Design notebook: an antibody Fv against a class I adenylate-forming enzyme

The target was a class I adenylate-forming enzyme family protein from Actinomycetes, possibly one domain of it. Such enzymes activate carboxylic acids using ATP. Every structure and binding effect described here was computed by a model; none was measured.

Target sequence: TKDADGYYTIVDRKKDLIIRGGYNVYPREVEEILYQHPAVAEAAVIGIQHAELGEEVGAAVALKPGAEVDPEELKNFVRDRLAAYKYPRSVWLVDALPKGPTGKILRRKVERSE

Starting binder, VH then VL: VH: DVQLQESGPSLVKPSQTLSLTCSVTGDSIKLGIWSWIRKFPGNRLEYMGYVDDDGNTYYNPSLKSRISITRDTSKNQYYLDLNSVTTEDTATYYCANQNGLYWGQGTLVTVSA VL: DIVLTQSPATLSVTPGNSVSLSCRASQSVIDNLHWYQQKSHESPRLLIKYASERISGIPSRFRGRGRGTRFRLSINSVETEDFGMYFCQQAHNKSGTFGGGTKLEIK

The two are predicted to dock like this:
């Protein structure tokens, strides 16, 4: 389940790895692919609690001003470019991603919209 | 414990379709990513493709749209169809999960007139 | 597409000696490189995932290293059960390419 206390100031290094059913997925690798899409302004890739897999790959994406894209297109964009266990099974659009005092995106504060 | 087992013909005539079944026990195929790989005489491995947990597929371009991989989650099976075979398709065919931890025993398929 | 080139094609070794097998990728796969062993009449067996992570149950004499385009599998003090084929596979993109293999045989 989602951790309502995602505001903890715990060091982010432990969250640099999603384990999806025994597969290692690095959020940054997936984020870098998403940034190649012309409509994407910001992206945060996170692990979503999953009863059978332990974690599932999800992505919160903020688009560039005026851009419109179906989340399925973003999912397919990653699917076409990375191995199958890495692409996010859920992609949702957000107005802005949560950031810390330094302006760095805080993955642990990203919430699944679906 | 997860086990995979290939089944299908050991001999197929040229121009026919090679059809194989992978039966999976010990876990559901619903959430996995399931591959077909073949080993040619001379010990070369070729990754043929996969079907993923959303039902999406990848096919090796070398197979020129001759390949189809499908699944039936109610039977816990997934399938390989390879159309228009030639003697160059003679190989041992393996089913495997994508991370390579679980493999079937392999089935030799000979394509011969 | 990503081509993996393994060398040497055949490696002859006396049991007890150590060997190193090479896999080179045509473009960077970062650490998305796996190693398999395949003995006669057996299915491939995953030894090392992600360049260096040994699979549970694999003897510590097997060690993987590398990143980017150059990878090696080392076997310290080869045992008689180690003879067979060794393959690398990239898991960087969806094509999942295998290398051509190295045959490890008794000298």
């Amino acid at each position: 389940t989602k951790d309502a206390d995602g505001y903890y100031t715990i060091v982010d290094r432990k969250k640099d790895l999603i384990i999806r059913g025994g597969y290692n997925v690095y959020p940054r690798e997936v984020e870098e692919i998403l940034y190649q899409h012309p409509a994407v302004a910001e992206a945060a890739v996170i692990g979503i609690q999953h009863a059978e897999l332990g974690e599932e790959v999800g992505a919160a994406v903020a688009l560039k001003p005026g851009a419109e894209v179906d989340p399925e297109e973003l999912k397919n964009f990653v699917r076409d470019r990375l191995a199958a266990y890495k692409y996010p099974r859920s992609v949702w659009l957000v107005d802005a991603l949560p950031k810390g005092p330094t302006g760095k995106i805080l993955r642990r504060k990203v919430e699944r919209s679906e | 414990d997860v086990q995979l087992q290939e089944s299908g013909p050991s001999l197929v005539k040229p121009s026919q379709t090679l059809s194989l079944t992978c039966s999976v026990t010990g876990d559901s195929i619903k959430l996995g990513i399931w591959s077909w790989i073949r080993k040619f005489p001379g010990n070369r491995l070729e990754y043929m493709g996969y079907v993923d947990d959303d039902g999406n597929t990848y096919y090796n371009p070398s197979l020129k749209s001759r390949i189809s991989i499908t699944r039936d989650t109610s039977k816990n099976q997934y399938y390989l169809d390879l159309n228009s075979v030639t003697t160059e398709d003679t190989a041992t065919y393996y089913c495997a999960n994508q991370n390579g931890l679980y493999w079937g025993q392999g089935t030799l398929v000979t394509v011969s007139a | 597409d990503i081509v993996l080139t393994q060398s040497p094609a055949t490696l002859s070794v006396t049991p007890g000696n150590s060997v190193s097998l090479s896999c080179r990728a045509s473009q960077s796969v970062i650490d998305n490189l796996h190693w398999y062993q395949q003995k006669s009449h057996e299915s491939p067996r995953l030894l090392i995932k992600y360049a260096s992570e040994r699979i549970s149950g694999i003897p510590s004499r097997f060690r993987g290293r590398g990143r980017g385009t150059r990878f090696r599998l080392s076997i310290n003090s080869v045992e008689t059960e180690d003879f067979g084929m060794y393959f690398c596979q990239q898991a960087h993109n969806k094509s999942g390419t295998f290398g051509g293999g190295t045959k490890l045989e008794i000298k």

Residues are numbered sequentially along each chain, not by an antibody scheme. In the starting pose, VH Leu31 and Ile33 (CDR-H1) covered target Glu52, Leu53, Ala84 and Tyr85. In CDR-H2, VH Asp53 formed salt bridges with target Arg20 and Arg89, though near the like-charged Glu56, and VH Asp54 paired with target Lys75. VH Asn99 (CDR-H3) lay on target Tyr23. Across the interface, VL Tyr50 (CDR-L2) hydrogen-bonded to target Tyr85 and the backbone of Asn24, VL Asn32 (CDR-L1) reached target Lys86, and VL Lys94 (CDR-L3) paired with target Asp80. This was the first baseline.

Design 1. The swaps were VH Leu31 to Val and VH Ile33 to Val, both in CDR-H1. The pair was predicted to bind far worse, and the baseline stood. Leu31 had rested on target Glu52 and Leu53, and Ile33 on Ala84 and Tyr85. The model could not place the new side chains reliably, so there were no contacts to compare. Valine is smaller than either original, so lost greasy surface is a plausible reason.

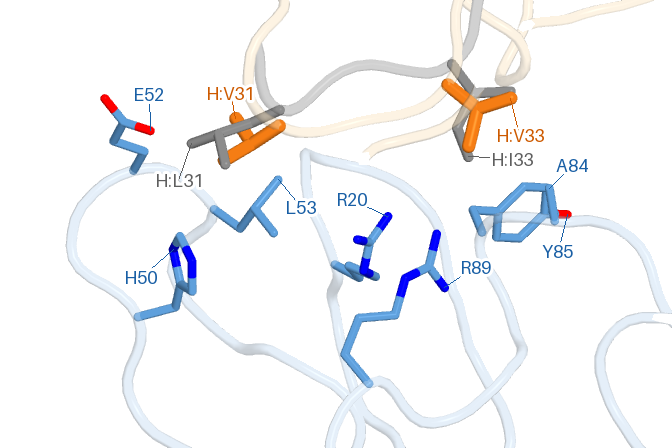
VH Leu31 to Val and Ile33 to Val near target Glu52, Leu53, Ala84 and Tyr85, with the old side chains gray, the new ones orange and the target's residues blue. Here and below, any dashes link polar atoms that lie close in one sampled model; only those that persist from model to model count as bonds in the text.

Design 2. VH Ile33 to Trp was joined by VL Ala91 to Ile in CDR-L3. The calculation strongly disfavored this design, and the baseline was kept. Ile33 had covered target Ala84 and Tyr85, while the backbone of Ala91 had hydrogen-bonded to target Lys86. Again the model settled on no dependable pose. Tryptophan may have been too bulky for isoleucine's place, but the two swaps were not separated.

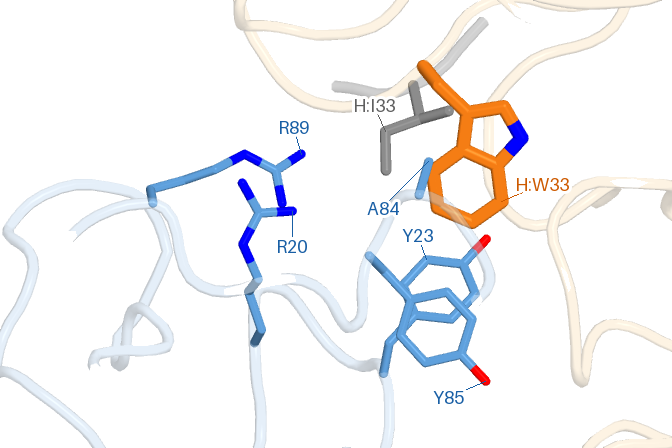
VH Ile33 to Trp near target Tyr23, Ala84 and Tyr85.

Design 3. Two light-chain swaps came together: VL Asn32 to Tyr in CDR-L1 and VL Asn93 to Thr in CDR-L3. Predicted affinity was higher, and this design became the baseline. Asn32 had hydrogen-bonded to target Lys86; Tyr32 instead bonded to the backbone of target Asn24 and lay against Asn24, Tyr26, Tyr85 and Lys86. Thr93 only grazed target Ala83. The broad aromatic ring probably contributed, even though VL Lys94 lost its salt bridge with target Asp80.

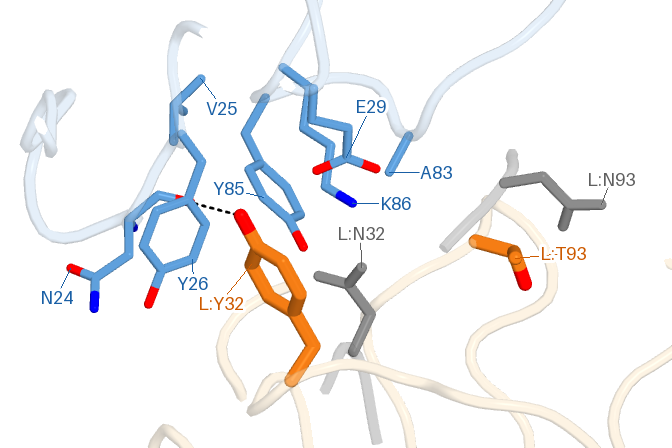
VL Asn32 to Tyr and Asn93 to Thr near target Asn24, Tyr26, Tyr85 and Lys86.

Design 4. Here VH Gln98 became Lys in CDR-H3 and VL Ile30 became Asn in CDR-L1. The design was predicted to bind much worse, so the baseline did not change. Lys98 still packed against target Tyr23, as Gln98 had. Ile30 had made only marginal contact with target Glu29, and Asn30 made none that lasted. VL Tyr50 also lost its packing on target Tyr23. These modest shifts do not explain so large a drop.

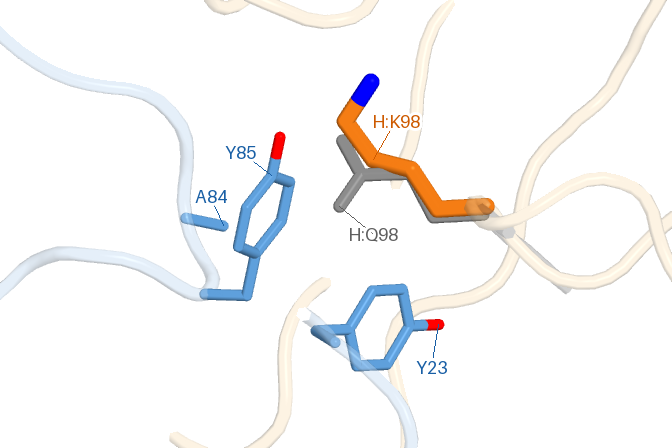
VH Gln98 to Lys near target Tyr23, Ala84 and Tyr85.

Design 5. VL Tyr32 to Ala was paired with VL Tyr50 to Arg. Together they were expected to hurt binding badly, and the baseline held. Tyr32 had spread over target Asn24, Tyr26, Tyr85 and Lys86, whereas Ala32 scarcely met Lys86. Arg50 packed on target Asn24 and Tyr26 but lost the hydrogen bond Tyr50 had made to the backbone of Asn24. Losing two aromatic side chains at once probably hurt, though neither loss can be weighed alone.

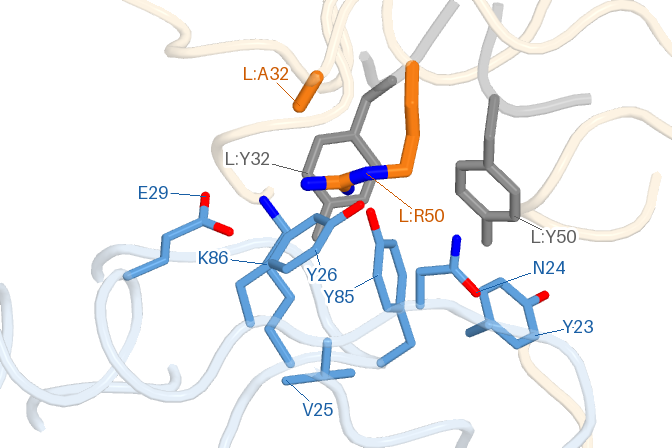
VL Tyr32 to Ala and Tyr50 to Arg near target Tyr23, Asn24, Tyr26 and Lys86.

Design 6. The swaps were VH Asn99 to Gln in CDR-H3 and VL Ala91 to Ile in CDR-L3. This pair was favored by the calculation and became the new baseline. Gln99 kept the backbone hydrogen bond and packing at target Tyr23, while its side chain added a hydrogen bond to the backbone of target Gly22. Ile91 kept a backbone hydrogen bond to target Tyr85 and also packed on it. Longer reach in one place and more greasy surface in the other may both have helped.

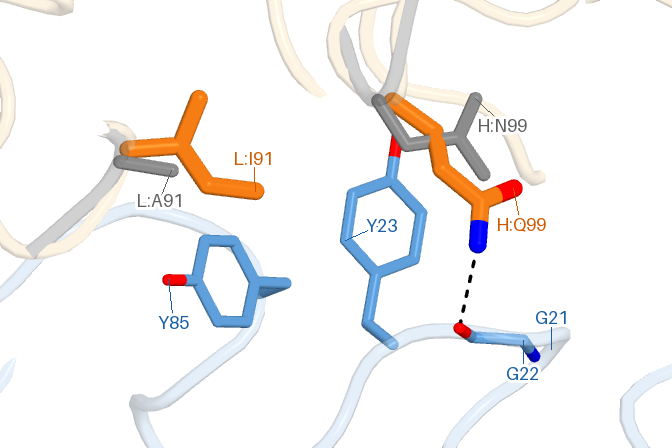
VH Asn99 to Gln and VL Ala91 to Ile near target Gly21, Gly22, Tyr23 and Tyr85.

Design 7. Three swaps were made: VH Asn56 to Tyr in CDR-H2, VH Gln98 to Glu, and VL Gly96 to Pro in CDR-L3. The combination was predicted to be harmful, and the baseline stayed. Tyr56 still packed on target Arg79 but lost Asn56's hydrogen bond to target Tyr87. Glu98 gained one to target Tyr23. Neither Gly96 nor Pro96 held the target. VH Asp54 lost a bond to Tyr87 as VH Asp52 gained a salt bridge with Arg89, so the contacts gave a mixed account.

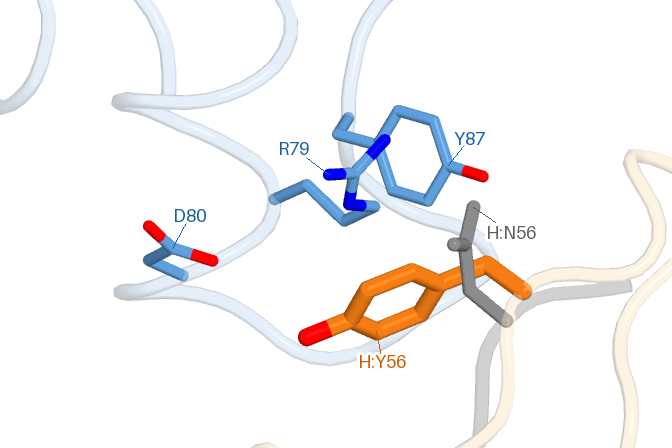
VH Asn56 to Tyr near target Arg79, Asp80 and Tyr87.

Design 8. VH Gln98 to Glu returned, now with VL Ser95 to Leu in CDR-L3. The change was predicted to be essentially neutral, and the baseline was retained. Glu98 packed on target Tyr23 just as Gln98 had, and position 95 held no steady contact before or after. VL Lys94 lost a hydrogen bond to the backbone of target Asp80. With the main contacts intact, a flat result is unsurprising.

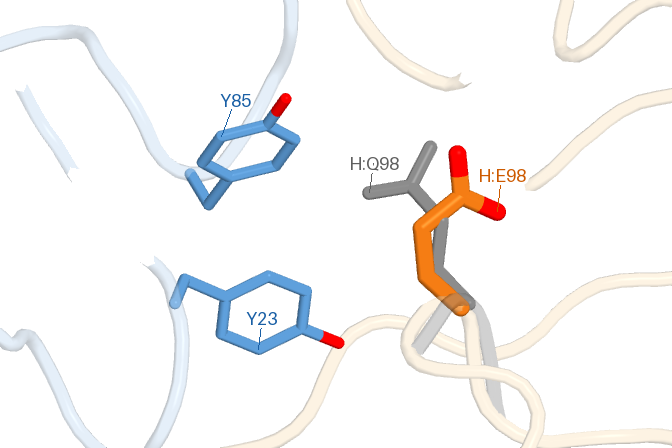
VH Gln98 to Glu near target Tyr23 and Tyr85.

Design 9. VH Asn56 to Tyr and VH Gln98 to Glu were combined with VL Ile55 to Leu in CDR-L2. Predicted affinity was about level, and the baseline was not replaced. Tyr56 again kept target Arg79 and gave up the bond to Tyr87. Glu98 hydrogen-bonded to target Tyr23, and VH Ile33 now packed there too. Position 55 touched nothing steadily in either form. Small gains and losses may simply have offset each other.

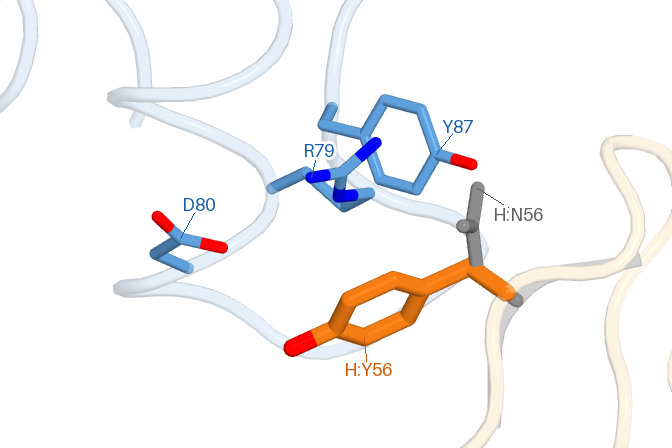
VH Asn56 to Tyr near target Arg79, Asp80 and Tyr87.

Design 10. Two earlier changes were undone together: VH Gln99 to Asn and VL Tyr32 to Asn. The reversal was predicted to be harmless, but it offered no gain, so the baseline remained. Asn99 kept target Tyr23 and lost Gly22. Asn32 gave up the packing of Tyr32 but hydrogen-bonded to target Tyr85 and Lys86, and VL Glu53 gained a bond to target Asn24. New polar contacts may have made up for the lost ring.

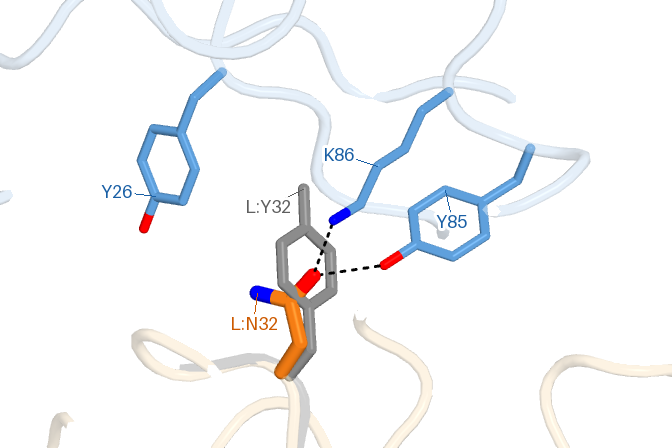
VL Tyr32 to Asn near target Tyr26, Tyr85 and Lys86, with the old binder laid onto the new pose.

Design 11. VH Asn56 to Tyr was tried with VL Ser95 to Leu and VL Gly96 to Pro. This trio was predicted to bind better and was taken forward as the baseline. Tyr56 kept its packing on target Arg79, again without the bond to Tyr87. Neither Leu95 nor Pro96 held the target, while neighboring VL Lys94 moved from the backbone of Asp80 to pack on target Arg81. The contacts do not explain the gain, and since each swap had appeared before without one, the credit belongs to the combination.

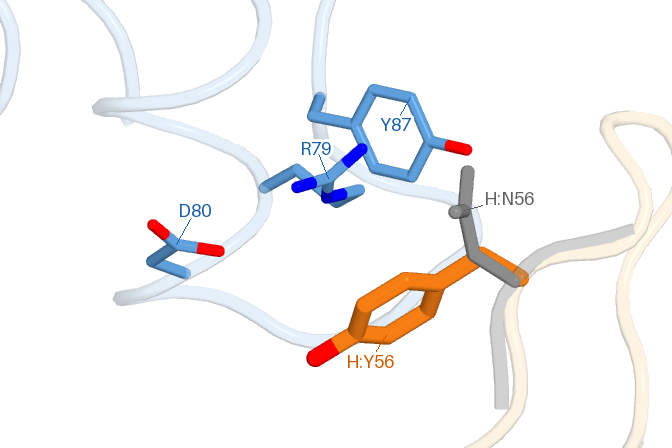
VH Asn56 to Tyr near target Arg79, Asp80 and Tyr87.

Design 12. VH Ile33 to Leu was joined by VH Asp53 to Tyr. The pair was disfavored by the calculation, and the baseline stood. Leu33 covered the same target residues as Ile33: Tyr23, Ala84 and Tyr85. Tyr53 packed on target Arg89, but the salt bridges from Asp53 to Arg20 and Arg89 were gone, as was that of VH Asp54 with Lys75. Lost charge pairing is the likelier reason, though Leu33 was not tested alone.

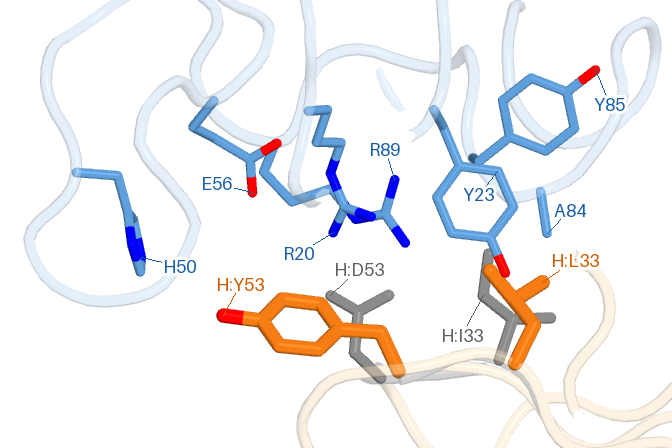
VH Ile33 to Leu and Asp53 to Tyr near target Arg20, Tyr23, Glu56 and Arg89.

Design 13. The swaps were VH Gln98 to Glu and VL Asp31 to Asn in CDR-L1. Predicted affinity was lower, and the baseline was kept. Glu98 packed on and hydrogen-bonded to target Tyr23. Asp31 had done the same with target Tyr26, but Asn31 hardly met it. VH Gln99 also let go of target Gly22. The weakened hold on Tyr26 may have contributed.

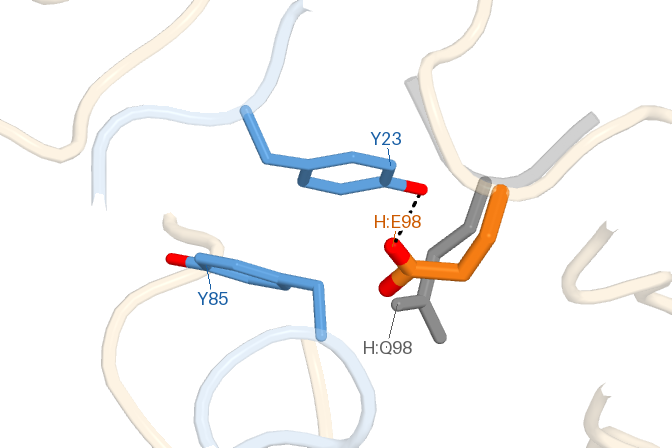
VH Gln98 to Glu near target Tyr23 and Tyr85.

Design 14. VH Tyr56 went back to Asn, alongside VL Tyr50 to Ile and VL Thr93 to Phe. The design was expected to bind much worse, and the baseline held. Asn56 regained its bond to target Tyr87. Ile50, however, lost the hydrogen bonds of Tyr50 to the backbones of target Gly22 and Asn24, and Phe93 merely skimmed Arg81, Leu82 and Ala83. Isoleucine cannot hydrogen-bond through its side chain, which probably mattered.

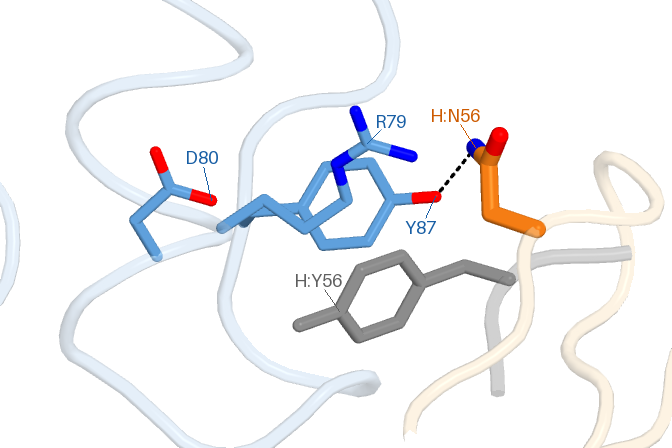
VH Tyr56 to Asn near target Arg79, Asp80 and Tyr87.

Design 15. VH Ile33 to Met was combined with VL Tyr50 to Trp. This was predicted to be harmful, leaving the baseline as it was. Met33 covered target Tyr23, Ala84 and Tyr85 as Ile33 had. Trp50 packed on target Tyr23 and Asn24 but lost both hydrogen bonds to the backbones of Gly22 and Asn24. Aromatic bulk apparently did not make up for them.

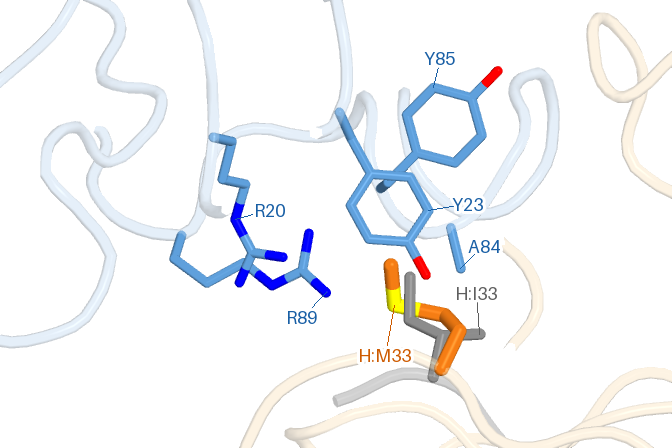
VH Ile33 to Met near target Tyr23, Ala84 and Tyr85.

Design 16. Three swaps went in: VH Tyr50 to Phe in CDR-H2, VL His92 to Phe and VL Thr93 to Ile. The set was predicted to bind worse, and the baseline was unchanged. Phe50 still packed on target Ala84, and Ile93 grazed Ala83 as Thr93 had. Phe92 kept the backbone hydrogen bond to target Lys86 but lost the one from the His92 side chain. That lost polar contact is a reasonable suspect, not an isolated cause.

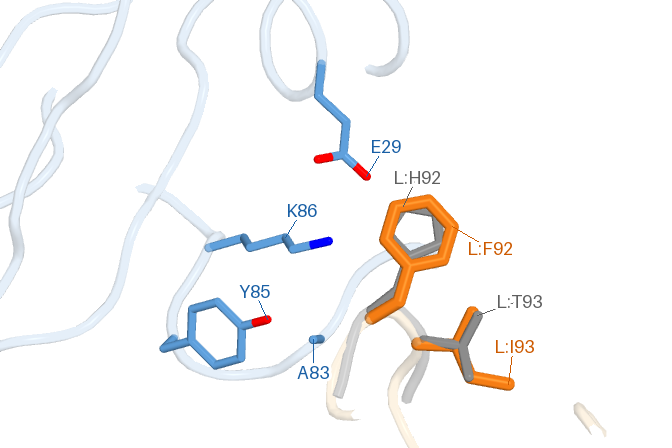
VL His92 to Phe and Thr93 to Ile near target Ala83, Tyr85 and Lys86.

Design 17. VH Tyr56 to Arg was paired with VL Tyr50 to Glu. The calculation disfavored the pair, and the baseline remained. Arg56 packed on target Arg79, but with like charges facing each other. Glu50 still packed on target Asn24 without the hydrogen bonds of Tyr50, although VL Lys49 gained one to the backbone of Gly22. Charge repulsion at position 56 may have added to the loss.

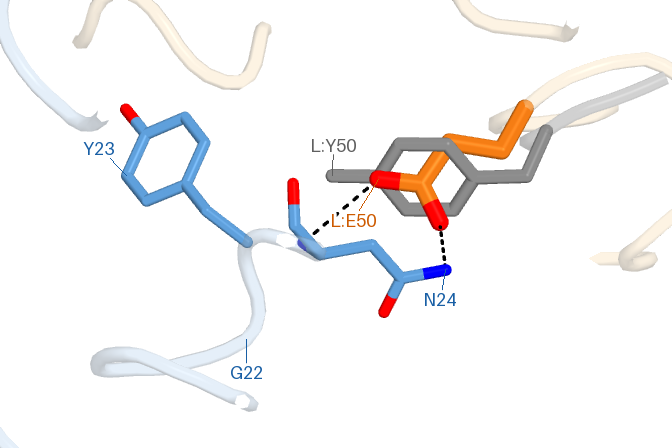
VL Tyr50 to Glu near target Gly22, Tyr23 and Asn24.

Design 18. The swaps were VH Asp53 to Ala, VH Gln98 to Ser and VL Tyr50 to Phe. Together they were predicted to bind far worse, and the baseline was not displaced. Ala53 held nothing where Asp53 had paired with target Arg20 and Arg89. Ser98 hydrogen-bonded to target Tyr23. Phe50 packed on Tyr23 and Asn24 but lost the hydrogen bonds of Tyr50. Missing charge and polar contacts offer a plausible joint explanation.

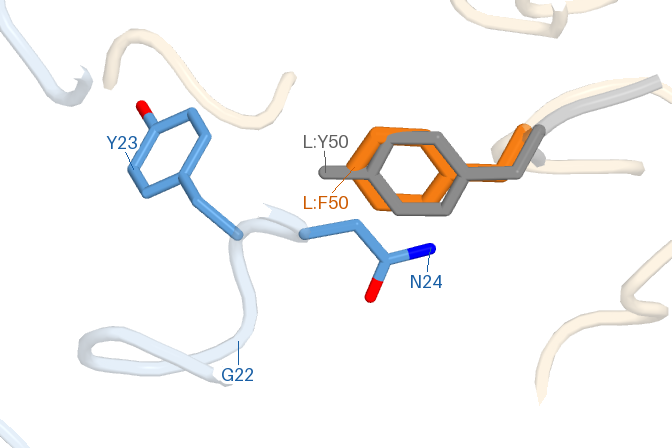
VL Tyr50 to Phe near target Gly22, Tyr23 and Asn24.

The best design overall was therefore Design 11, with a large predicted improvement over the start. It carried VH Asn56 to Tyr and Asn99 to Gln, and VL Asn32 to Tyr, Ala91 to Ile, Asn93 to Thr, Ser95 to Leu and Gly96 to Pro.

Final binder, VH then VL: VH: DVQLQESGPSLVKPSQTLSLTCSVTGDSIKLGIWSWIRKFPGNRLEYMGYVDDDGYTYYNPSLKSRISITRDTSKNQYYLDLNSVTTEDTATYYCANQQGLYWGQGTLVTVSA VL: DIVLTQSPATLSVTPGNSVSLSCRASQSVIDYLHWYQQKSHESPRLLIKYASERISGIPSRFRGRGRGTRFRLSINSVETEDFGMYFCQQIHTKLPTFGGGTKLEIK

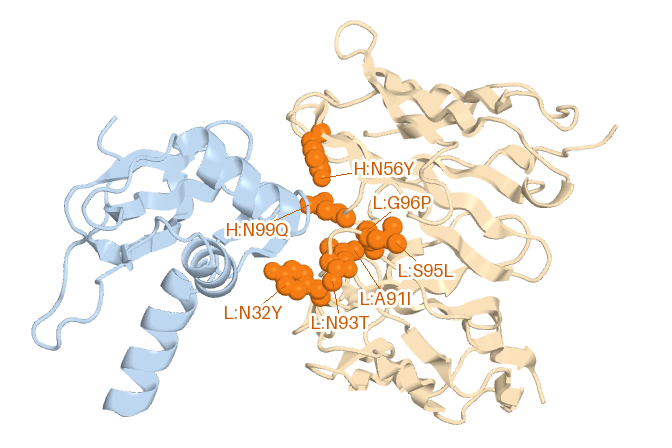
The whole final complex, with the target pale blue, the binder pale orange and the side chains that differ from the start shown as orange spheres.

What this target wants from a binder, so far as the predictions show, is acidic side chains facing its basic residues. VH Asp53 sat between target Arg20 and Arg89, and both designs that replaced it, with Tyr or Ala, fared worse. VH Asp54 served target Lys75.

On the light chain, the predictions favor keeping Tyr50, an aromatic ring that also hydrogen-bonds to the backbones of target Gly22 and Asn24. Arg, Ile, Trp, Glu and Phe all appeared there in losing designs, always with other swaps. At VL 32, Tyr suited the target Asn24 to Lys86 stretch, but Asn was tolerated when VH 99 also reverted, so a polar group may suffice; Ala fared badly alongside Arg50.

The greasy patch at target Ala84 and Tyr85 favored VH Ile33: Val, Trp, Leu and Met all appeared in losing designs, though never alone. Ile at VL 91 and Gln at VH 99 came in together with a gain, so their shares are unknown. VH Gln98 is best left alone, since Glu brought no gain in four designs and Lys and Ser sat in much weaker ones. At VH 56, Tyr won only alongside Leu95 and Pro96, and Arg, facing target Arg79, is better avoided.